A methionine near the start of one of the target's helices is the first residue to look at here: it is greasy and flexible, and in the starting model several binder side chains crowd around it. The target is the ATP-dependent Clp protease adapter protein ClpS from a Planctomycetota bacterium (the sequence may be one domain of it). ClpS proteins hand substrates to the Clp protease.

Target, ClpS: MTSDDPPTTDPSREEERESSVALEEQLDHLWKVIVWNDPVNLMTYVVYVIQRLFGYSIEKATKMMLEIHNDGKSIVKITEREKGERYIASLHSFGLQATMEKER

The binder is a nanobody, numbered sequentially along the chain shown, not by an antibody scheme.

Starting nanobody: QVQLVESGGRLVQTGGSLRLSCAASGDTSSIFLSGWFRQAPGKEREFVAAIFRSSGITYYADSVAGRFTISRDNAKNTVALQMNSLKPEDTAIYYCAAFALYPDGSGSDYWGQGTQVTVSS

Here is the predicted structure of the unmutated complex.
Amino acid sequence: MTSDDPPTTDPSREEERESSVALEEQLDHLWKVIVWNDPVNLMTYVVYVIQRLFGYSIEKATKMMLEIHNDGKSIVKITEREKGERYIASLHSFGLQATMEKER
Amino acid sequence: QVQLVESGGRLVQTGGSLRLSCAASGDTSSIFLSGWFRQAPGKEREFVAAIFRSSGITYYADSVAGRFTISRDNAKNTVALQMNSLKPEDTAIYYCAAFALYPDGSGSDYWGQGTQVTVSS
């Protein structure tokens, strides 16, 4: 859910262009927060950490844990750079292997 | 503590069907997810199927989707895996798994001892 959904109630070409540019700039600043498979950590622990940090339902957190096991990784959040960096630090503090990369 | 005991593994022909069962005993009250994993010789253990205790939502590995069905009987504390259209690639030791989360944030991964499924050409 984004906070700057277009369009306006009375759009103009300049307002539409500005809204489109703002959306593109927001997307250009988005980063994937990725958790990688790690044979040291219990699968239940991975579920716990994901729930704690992101507030996801147990079903969503478990699906992500299964993706980590099956595919080697899961994208657990897409967010702006500074928030992503804080998530990475938190994930590392819980002992999970995590990286971030630009979405685009 | 939870103990898991699998049964039903055997030799079957390609295209055949087989039903595995897993009985859980002990304190199962904190289990939120039950499932099946498998390990073929020389390969890492891979996920097969899972079912959520409360919602009953199921999740399947792509390699078995449409052929395998996981189901659960909460009254009997059993989980079953119906395997249809079996292929030689399904040959593996199949492990029942159960996952528990406790209020203090701790958790446990429980594993059975495995049951061998062999699919012949």
């Amino acid at each position: 859910m984004t906070s700057d959904d277009p369009p306006t109630t009375d759009p103009s070409r300049e307002e539409e262009r500005e809204s489109s540019v703002a959306l593109e700039e927001q997307l250009d600043h988005l980063w994937k927060v990725i958790v990688w498979n790690d044979p040291v950590n219990l699968m239940t622990y991975v579920v716990y950490v994901i729930q704690r940090l992101f507030g996801y339902s147990i079903e969503k957190a478990t699906k992500m844990m299964l993706e980590i096991h099956n595919d080697g990784k899961s994208i657990v959040k897409i967010t702006e750079r500074e928030k992503g960096e804080r998530y990475i630090a938190s994930l590392h503090s819980f002992g999970l292997q995590a990286t971030m990369e630009k979405e685009r | 503590q939870v103990q898991l005991v699998e049964s039903g593994g055997r030799l079957v022909q390609t295209g055949g069907s087989l039903r595995l069962s897993c009985a859980a005993s002990g304190d199962t009250s904190s289990i939120f997810l039950s499932g099946w994993f498998r390990q073929a010789p020389g390969k890492e253990r891979e996920f097969v199927a899972a079912i959520f205790r409360s919602s009953g939502i199921t999740y399947y590995a792509d390699s078995v989707a449409g052929r395998f069905t996981i189901s659960r009987d909460n009254a009997k504390n059993t989980v079953a895996l119906q395997m249809n259209s079996l292929k030689p690639e399904d040959t593996a030791i199949y492990y029942c798994a159960a996952f528990a989360l406790y209020p203090d944030g701790s958790g446990s991964d429980y594993w059975g001892q495995g049951t061998q499924v062999t699919v012949s050409s």

That methionine is target Met43. In the starting model, binder Phe37, Phe99, Asp109 and Trp111 all touched it. Next to it, target Thr44 met Phe99, Leu101, Ser108 and Asp109. On a second helix, Phe32, Leu33, Phe52 and Tyr59 covered parts of Ile58, Glu59, Thr62 and Leu66, while Phe47 lay against Leu66 and Asn70. All structures here are models, and whether each change helped or hurt binding was computed, never tested by experiment.

The first mutant was Phe52→Tyr/Ile57→Pro/Leu101→Tyr/Asp109→Arg. Phe52 had covered target Ile58, Glu59 and Thr62; Ile57 just reached Glu59; Leu101 sat on Thr44. Asp109 touched Leu42 and Met43 and hydrogen-bonded to Thr44 and to the backbone of Met43 and Thr44. The combination was predicted to compromise affinity for ClpS severely, so the starting design stayed the reference. The model found no dependable way to dock it. Reversing the charge at 109 probably cost those hydrogen bonds, but four substitutions came together and none can be singled out.

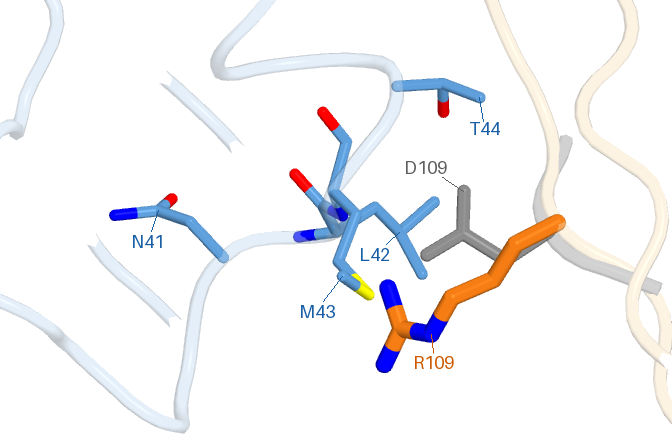
Asp109→Arg laid onto the earlier design's pose, with the old side chain in gray, the new one in orange and target residues Asn41, Leu42, Met43 and Thr44 in blue. Only one of the repeated predictions is pictured each time, with dashes for its possible hydrogen bonds; the text follows the consensus of the predictions, so the two can differ.

Next came Ile57→Met/Tyr59→Phe/Phe99→Asn/Ser108→Lys. Ile57 made slight contact with target Glu59, Tyr59 lay on Leu66, Phe99 covered Met43 and Thr44, and the backbone of Ser108 hydrogen-bonded to Thr44. Predicted effect on affinity: strongly detrimental, and the reference was unchanged. Again no trustworthy docked arrangement emerged. Polar Asn is a poor match for greasy Met43, which may have contributed, though the blame can't be divided among the four.

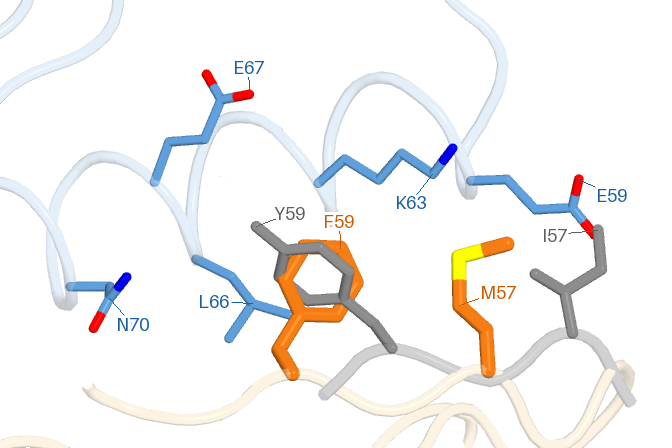
Tyr59→Phe and Ile57→Met, drawn with target residues Glu59, Lys63, Leu66, Glu67 and Asn70.

Leu33→Arg/Phe99→Gly changed two nonpolar positions. Leu33 had rested on target Thr62, and Phe99 on Met43 and Thr44. With both made, the interaction with ClpS was predicted to be badly undermined, and the reference stood. The binder lost its defined placement on the target. Gly has no side chain to cover Met43 and Arg brings a charge, so either could plausibly have hurt; this mutant doesn't separate them.

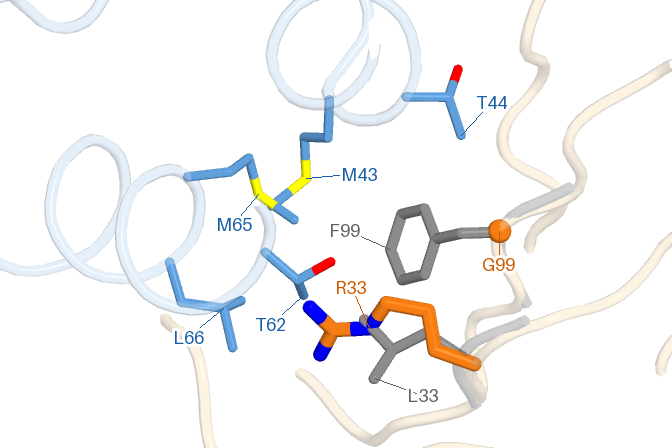
Leu33→Arg and Phe99→Gly laid onto the earlier design's pose, with target residues Met43, Thr44, Thr62, Met65 and Leu66.

Phe52→Leu/Asp109→Phe paired a smaller nonpolar side chain at 52, where Phe had touched target Ile58, Glu59 and Thr62, with an aromatic one at 109, where Asp had contacted Leu42 and Met43 and hydrogen-bonded around Met43 and Thr44. The pair likely disfavored complex formation, by a large predicted margin, and was dropped. No credible interface could be modelled. Phe can't replace the side-chain hydrogen bonds of Asp, a probable part of the problem.

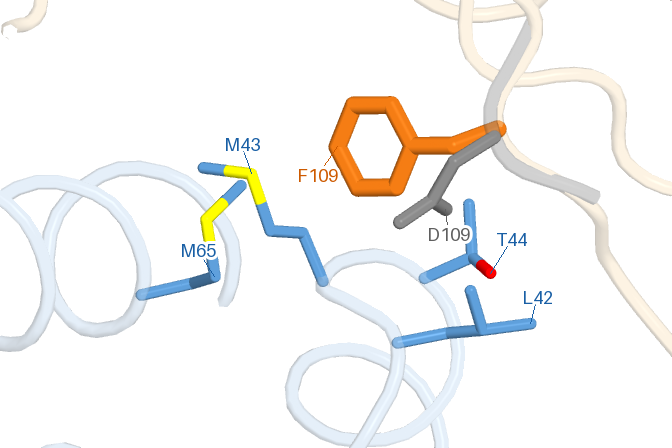
Asp109→Phe laid onto the earlier design's pose, with target residues Leu42, Met43, Thr44 and Met65.

Phe52→Leu/Ser108→Ala kept the same change at 52 and combined it with a smaller, nonpolar residue at 108, where the Ser backbone had hydrogen-bonded to target Thr44. The predicted consequence for complex formation was a gain, and this mutant became the reference. Leu52 now touched only Glu59, Ala108 made just a light contact with Thr44, and Tyr59 picked up Thr62. On paper the two edited positions lost contact, so the contacts don't really explain the improvement; better placement of Tyr59 is one possibility.

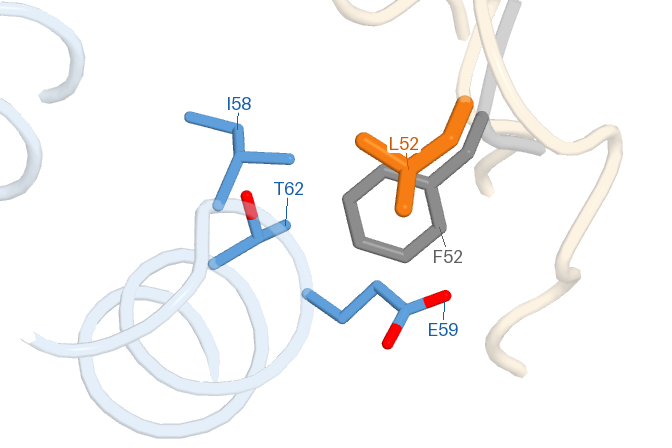
Phe52→Leu, with target residues Ile58, Glu59 and Thr62.

Ala108→Tyr put a large aromatic side chain where Ala had only grazed target Thr44. The substitution was predicted to spare affinity for ClpS, with about the same result as the reference, which was kept. Tyr108 made the same marginal contact with Thr44. The added bulk probably found little of the target to hold.

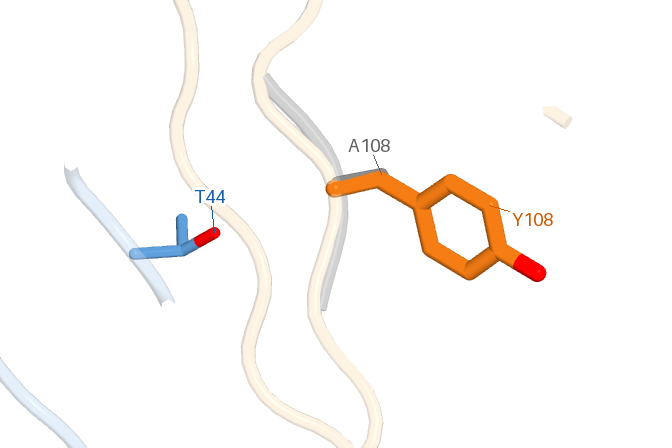
Ala108→Tyr, with target residue Thr44.

Phe32→Leu/Leu101→Arg altered one residue that touched target Val47 and Ile58 (Phe32) and one that touched Thr44 (Leu101). Expected effect on affinity: strongly detrimental, so the reference didn't move. Leu32 no longer held any lasting contact with the target, Arg101 shifted to Tyr48, and Asp109 lost its hydrogen bond to Thr44. The smaller Leu probably couldn't fill the space of Phe32, but the charge at 101 may matter just as much.

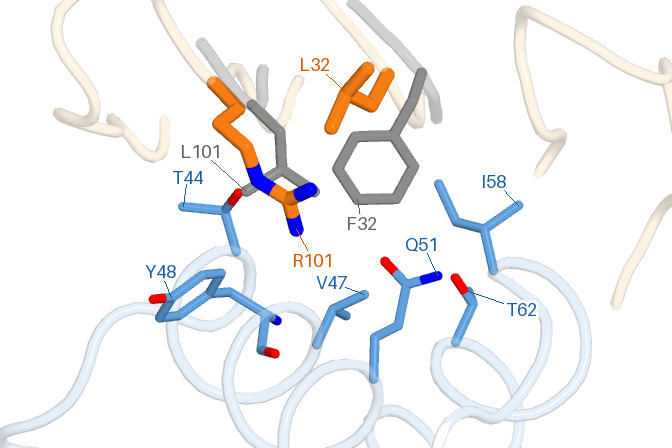
Leu101→Arg and Phe32→Leu, with target residues Thr44, Val47, Tyr48, Gln51, Ile58 and Thr62.

Gly107→Leu added a nonpolar side chain at a spot that had only skimmed target Leu42 and Thr44. Once it was made, the interaction with the target was predicted to be strengthened, and the mutant became the reference. Leu107 settled against Thr44, Tyr45 and Tyr48. Phe32 also reached Thr44, and the Ala108 backbone hydrogen-bonded to it, while Phe99 let go of Thr44 but kept Met43. The likely reason is simple: a nonpolar side chain now covered a surface that Gly had left open.

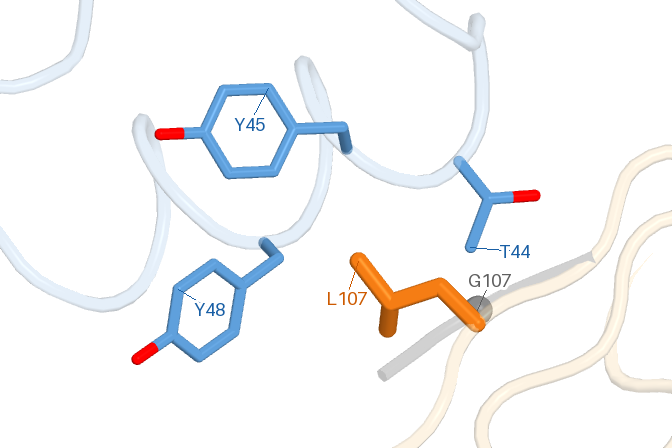
Gly107→Leu, with target residues Thr44, Tyr45 and Tyr48.

Asp109→Trp tested position 109 alone. Asp109 still touched target Leu42 and Met43 and hydrogen-bonded to Thr44 and to the backbone of Met43 and Thr44. The substitution likely disfavored complex formation, with a large predicted drop, and the reference was retained. The modelled complex fell apart into uncertainty. Trp is bulky and has no negative charge, so it probably could neither fit in the space of Asp nor take over its hydrogen bonds.

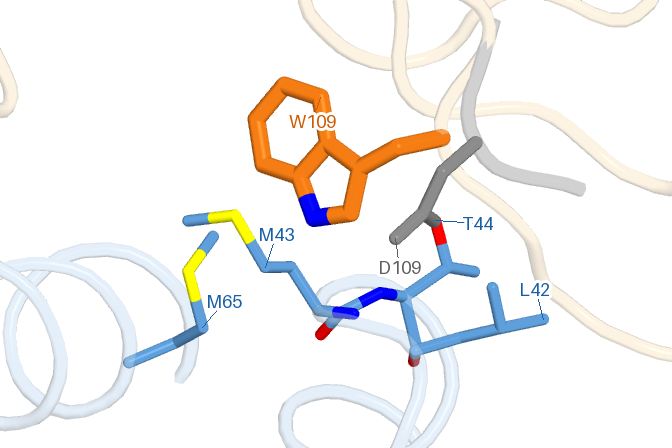
Asp109→Trp laid onto the earlier design's pose, with target residues Leu42, Met43, Thr44 and Met65.

Asp109→Gln tried a polar, uncharged side chain in the same place, against the same set of Asp contacts. The predicted consequence for complex formation was a loss, plain but not drastic, and the reference held. Gln109 kept Leu42 and the hydrogen bond to the Met43 backbone, but its hydrogen bonds to Thr44 were gone, and Trp111 came off Met43. Polarity alone seems to have done only part of the job of Asp.

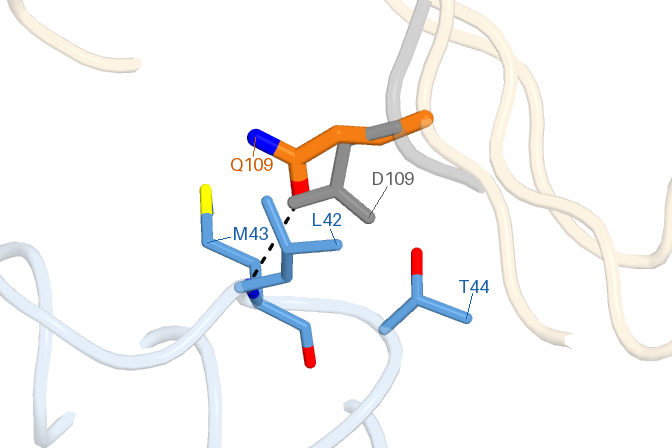
Asp109→Gln, with target residues Leu42, Met43 and Thr44.

Ile57→Val/Tyr59→Phe/Leu107→Phe/Asp109→Asn changed four contact residues. Ile57 touched target Glu59; Tyr59 covered Thr62, Lys63 and Leu66 and hydrogen-bonded to the Glu59 backbone; Leu107 lay on Thr44, Tyr45 and Tyr48; Asp109 had its usual contacts. The combination was predicted to compromise affinity heavily and wasn't carried forward. The model gave no reliable docking. Phe59 lacks the hydroxyl that Tyr used for its hydrogen bond, and Asn109 lacks the charge; either may have contributed.

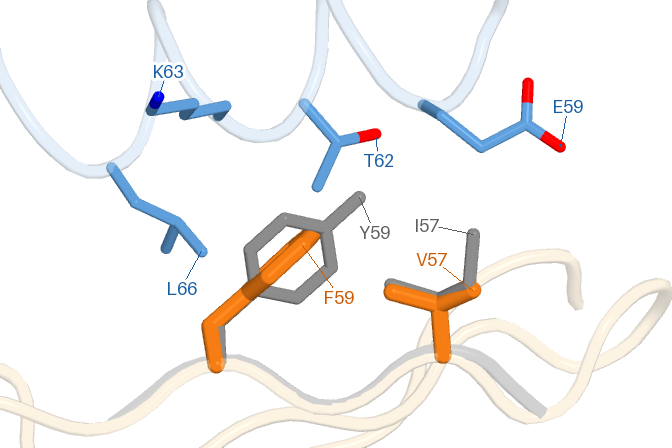
Tyr59→Phe and Ile57→Val laid onto the earlier design's pose, with target residues Glu59, Thr62, Lys63 and Leu66.

Ser30→Gly/Ile31→Val/Ile57→Thr/Leu101→Ile mixed two positions with no lasting target contact (30 and 31) with two that had one: Ile57 on target Glu59 and Leu101 on Thr44. Predicted effect on affinity: beneficial, and this became the reference. Thr57 and Ile101 kept those same contacts, while Leu52 regained Ile58 and Ser55 formed a hydrogen bond to Glu59. Those extra contacts may account for the gain, but which substitution brought them can't be told.

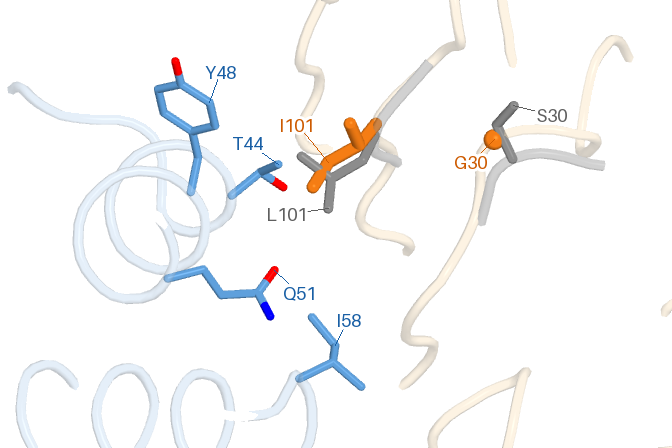
Leu101→Ile and Ser30→Gly, with target residues Thr44, Tyr48, Gln51 and Ile58.

Leu52→Phe/Ala108→Val returned the original aromatic residue to 52, where Leu touched target Ile58 and Glu59, and enlarged 108, whose backbone hydrogen-bonded to Thr44. With both in place, the interaction was predicted to be undermined, to a moderate degree, and the reference was kept. Phe52 touched Glu59 and Thr62, and Val108 kept its backbone hydrogen bond, but Tyr59 lost Thr62 and its hydrogen bond to the Glu59 backbone. The larger Phe may have crowded Tyr59.

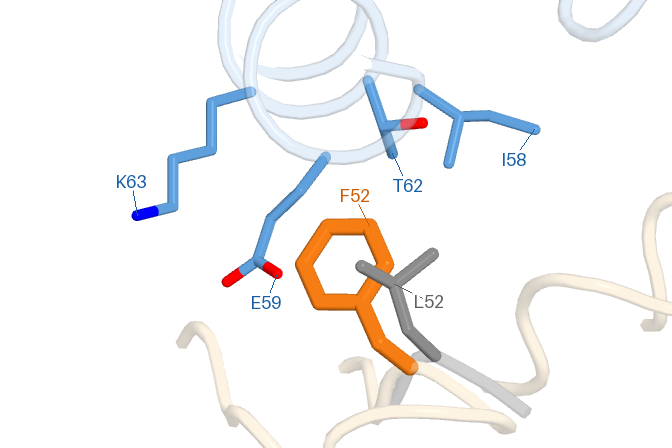
Leu52→Phe, with target residues Ile58, Glu59, Thr62 and Lys63.

Ser54→Asn/Thr57→His/Phe99→Tyr/Ile101→Thr touched Ser54, which brushed target Ile58, Thr57 on Glu59, Phe99 on Met43 and Ile101 on Thr44. The set likely disfavored complex formation, strongly so by prediction, and the reference remained. His57 and Tyr99 kept their partners, but Asn54 and Thr101 lost theirs. The smaller, more polar Thr probably suited 101 less well than Ile, though it was only one change of four.

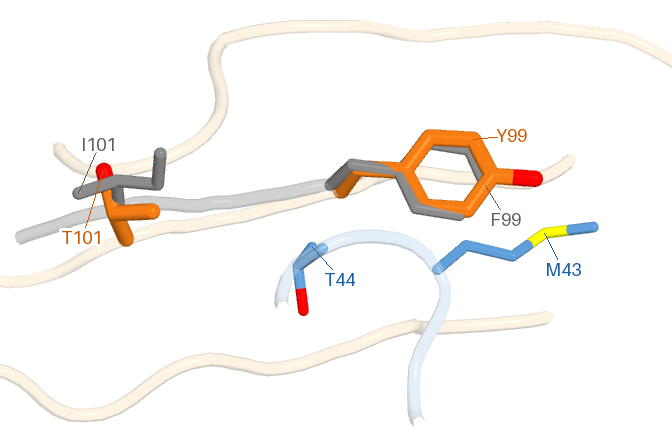
Phe99→Tyr and Ile101→Thr, with target residues Met43 and Thr44.

Ser54→Arg/Ser55→Lys/Phe99→Lys/Ala108→Thr introduced three positive charges. Ser54 grazed target Ile58, Ser55 hydrogen-bonded to Glu59, Phe99 covered Met43, and the Ala108 backbone hydrogen-bonded to Thr44. The predicted consequence for complex formation was a heavy loss, and the reference was unaffected. No docked position could be trusted. A charged Lys in place of Phe99 against nonpolar Met43 is a reasonable suspect, but not an isolated one.

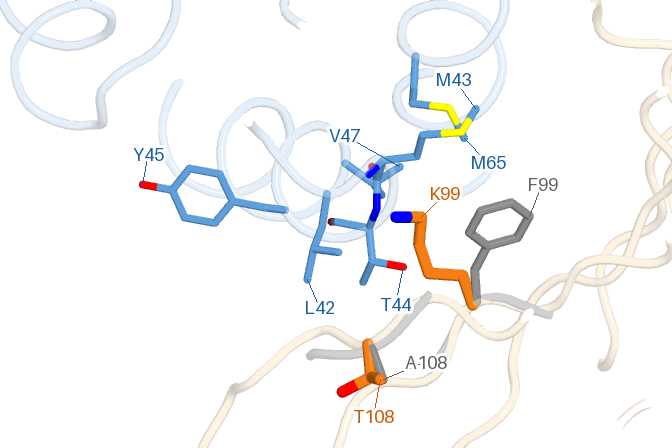
Phe99→Lys and Ala108→Thr laid onto the earlier design's pose, with target residues Leu42, Met43, Thr44, Tyr45, Val47 and Met65.

Phe99→Tyr was then made by itself, at the residue covering target Met43. It was predicted to compromise affinity for ClpS by a wide margin, so Phe stayed. Tyr99 touched both Met43 and Thr44, yet Ile101 left Thr44, the Ala108 backbone lost its hydrogen bond there, and Trp111 lost Met43. The added hydroxyl probably disturbed the neighboring contacts.

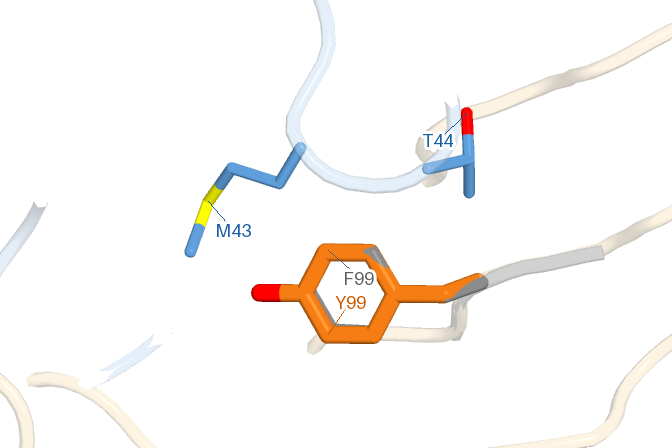
Phe99→Tyr, with target residues Met43 and Thr44.

Tyr59→Asn replaced the aromatic residue that covered target Thr62, Lys63 and Leu66 and hydrogen-bonded to the Glu59 backbone. Predicted effect on affinity: strongly detrimental, and the reference stood. Asn59 held only Leu66; Leu52 lost Ile58, and Ser55 lost its hydrogen bond to Glu59. Asn is likely too small to cover what Tyr had covered.

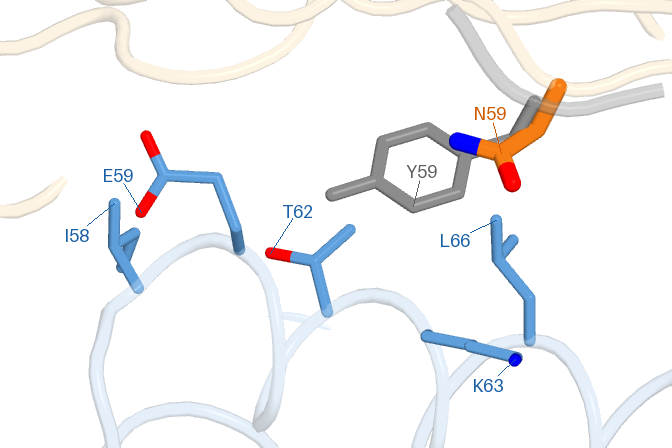
Tyr59→Asn, with target residues Ile58, Glu59, Thr62, Lys63 and Leu66.

Phe99→Val kept the side chain facing target Met43 nonpolar but made it smaller. Once it was made, the interaction was predicted to be greatly undermined, and the reference was retained. Val99 touched Met43 and Thr44, but Phe32 lost Thr44, Leu52 lost Ile58 and Thr57 lost Glu59. Binder Asp62 also ended up near target Asp71, two like charges. Val probably lacks the bulk to hold the binder in its earlier position.

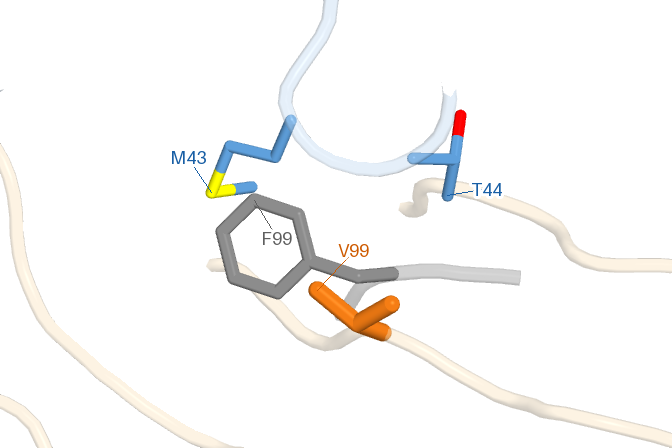
Phe99→Val, with target residues Met43 and Thr44.

Ala108→Ser restored the starting residue at 108, whose backbone hydrogen-bonded to target Thr44. The substitution likely left complex formation unaffected, by prediction, and the reference kept Ala. Ser108 made the same backbone hydrogen bond, which probably explains why so little changed.

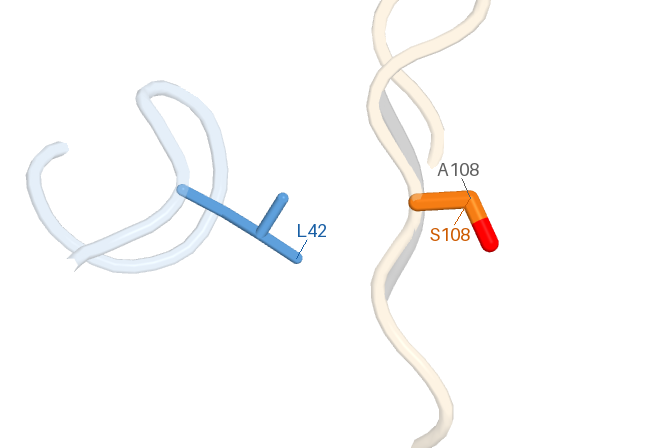
Ala108→Ser, with target residue Leu42.

The best design overall was therefore the Ser30→Gly/Ile31→Val/Ile57→Thr/Leu101→Ile mutant, which also carried Phe52→Leu, Ser108→Ala and Gly107→Leu from earlier rounds. It was predicted to bind far better than the starting nanobody.

Final nanobody: QVQLVESGGRLVQTGGSLRLSCAASGDTSGVFLSGWFRQAPGKEREFVAAILRSSGTTYYADSVAGRFTISRDNAKNTVALQMNSLKPEDTAIYYCAAFAIYPDGSLADYWGQGTQVTVSS

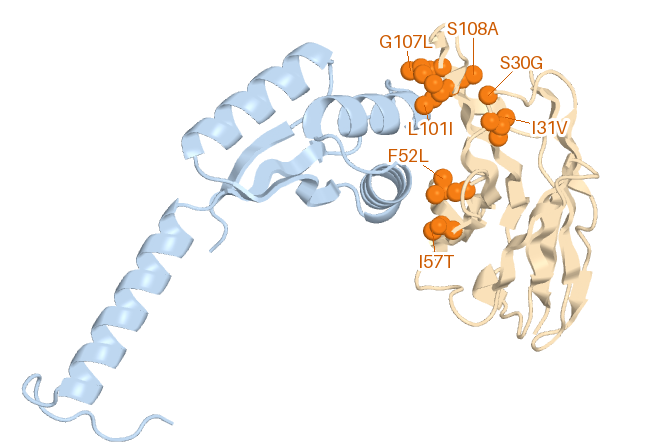
The whole final complex, with the target in pale blue, the binder in pale orange and the side chains that differ from the start as orange spheres.

So what does this ClpS surface want? Around target Met43 and Thr44, the predictions favor Asp at binder 109 and Phe at 99. At 109, Trp and Gln each lost ground alone, and Arg, Phe and Asn did so in combinations. At 99, Tyr and Val each failed alone, so keeping contact with Met43 was not enough; Asn, Gly and Lys appeared only in losing combinations. Leu at 107 is well supported for covering Thr44, Tyr45 and Tyr48.

Along the second helix, keep Tyr at 59: Asn failed alone, and Phe only alongside other changes. Leu at 52 appeared in a winning pair but also in a losing one with Asp109→Phe, so its support is weaker. Phe32 and Leu33 look worth keeping as nonpolar contacts, though neither was tested alone. Ile at 101 and Thr at 57 arrived together in a gain, so their separate value is open.

Position 108 is tolerant: Ala, Ser and Tyr came out about equal in the single swaps, so it's a poor place to look for large gains. Above all, the predictions advise against giving up the negative charge at 109, or the aromatic, hydroxyl-free bulk at 99.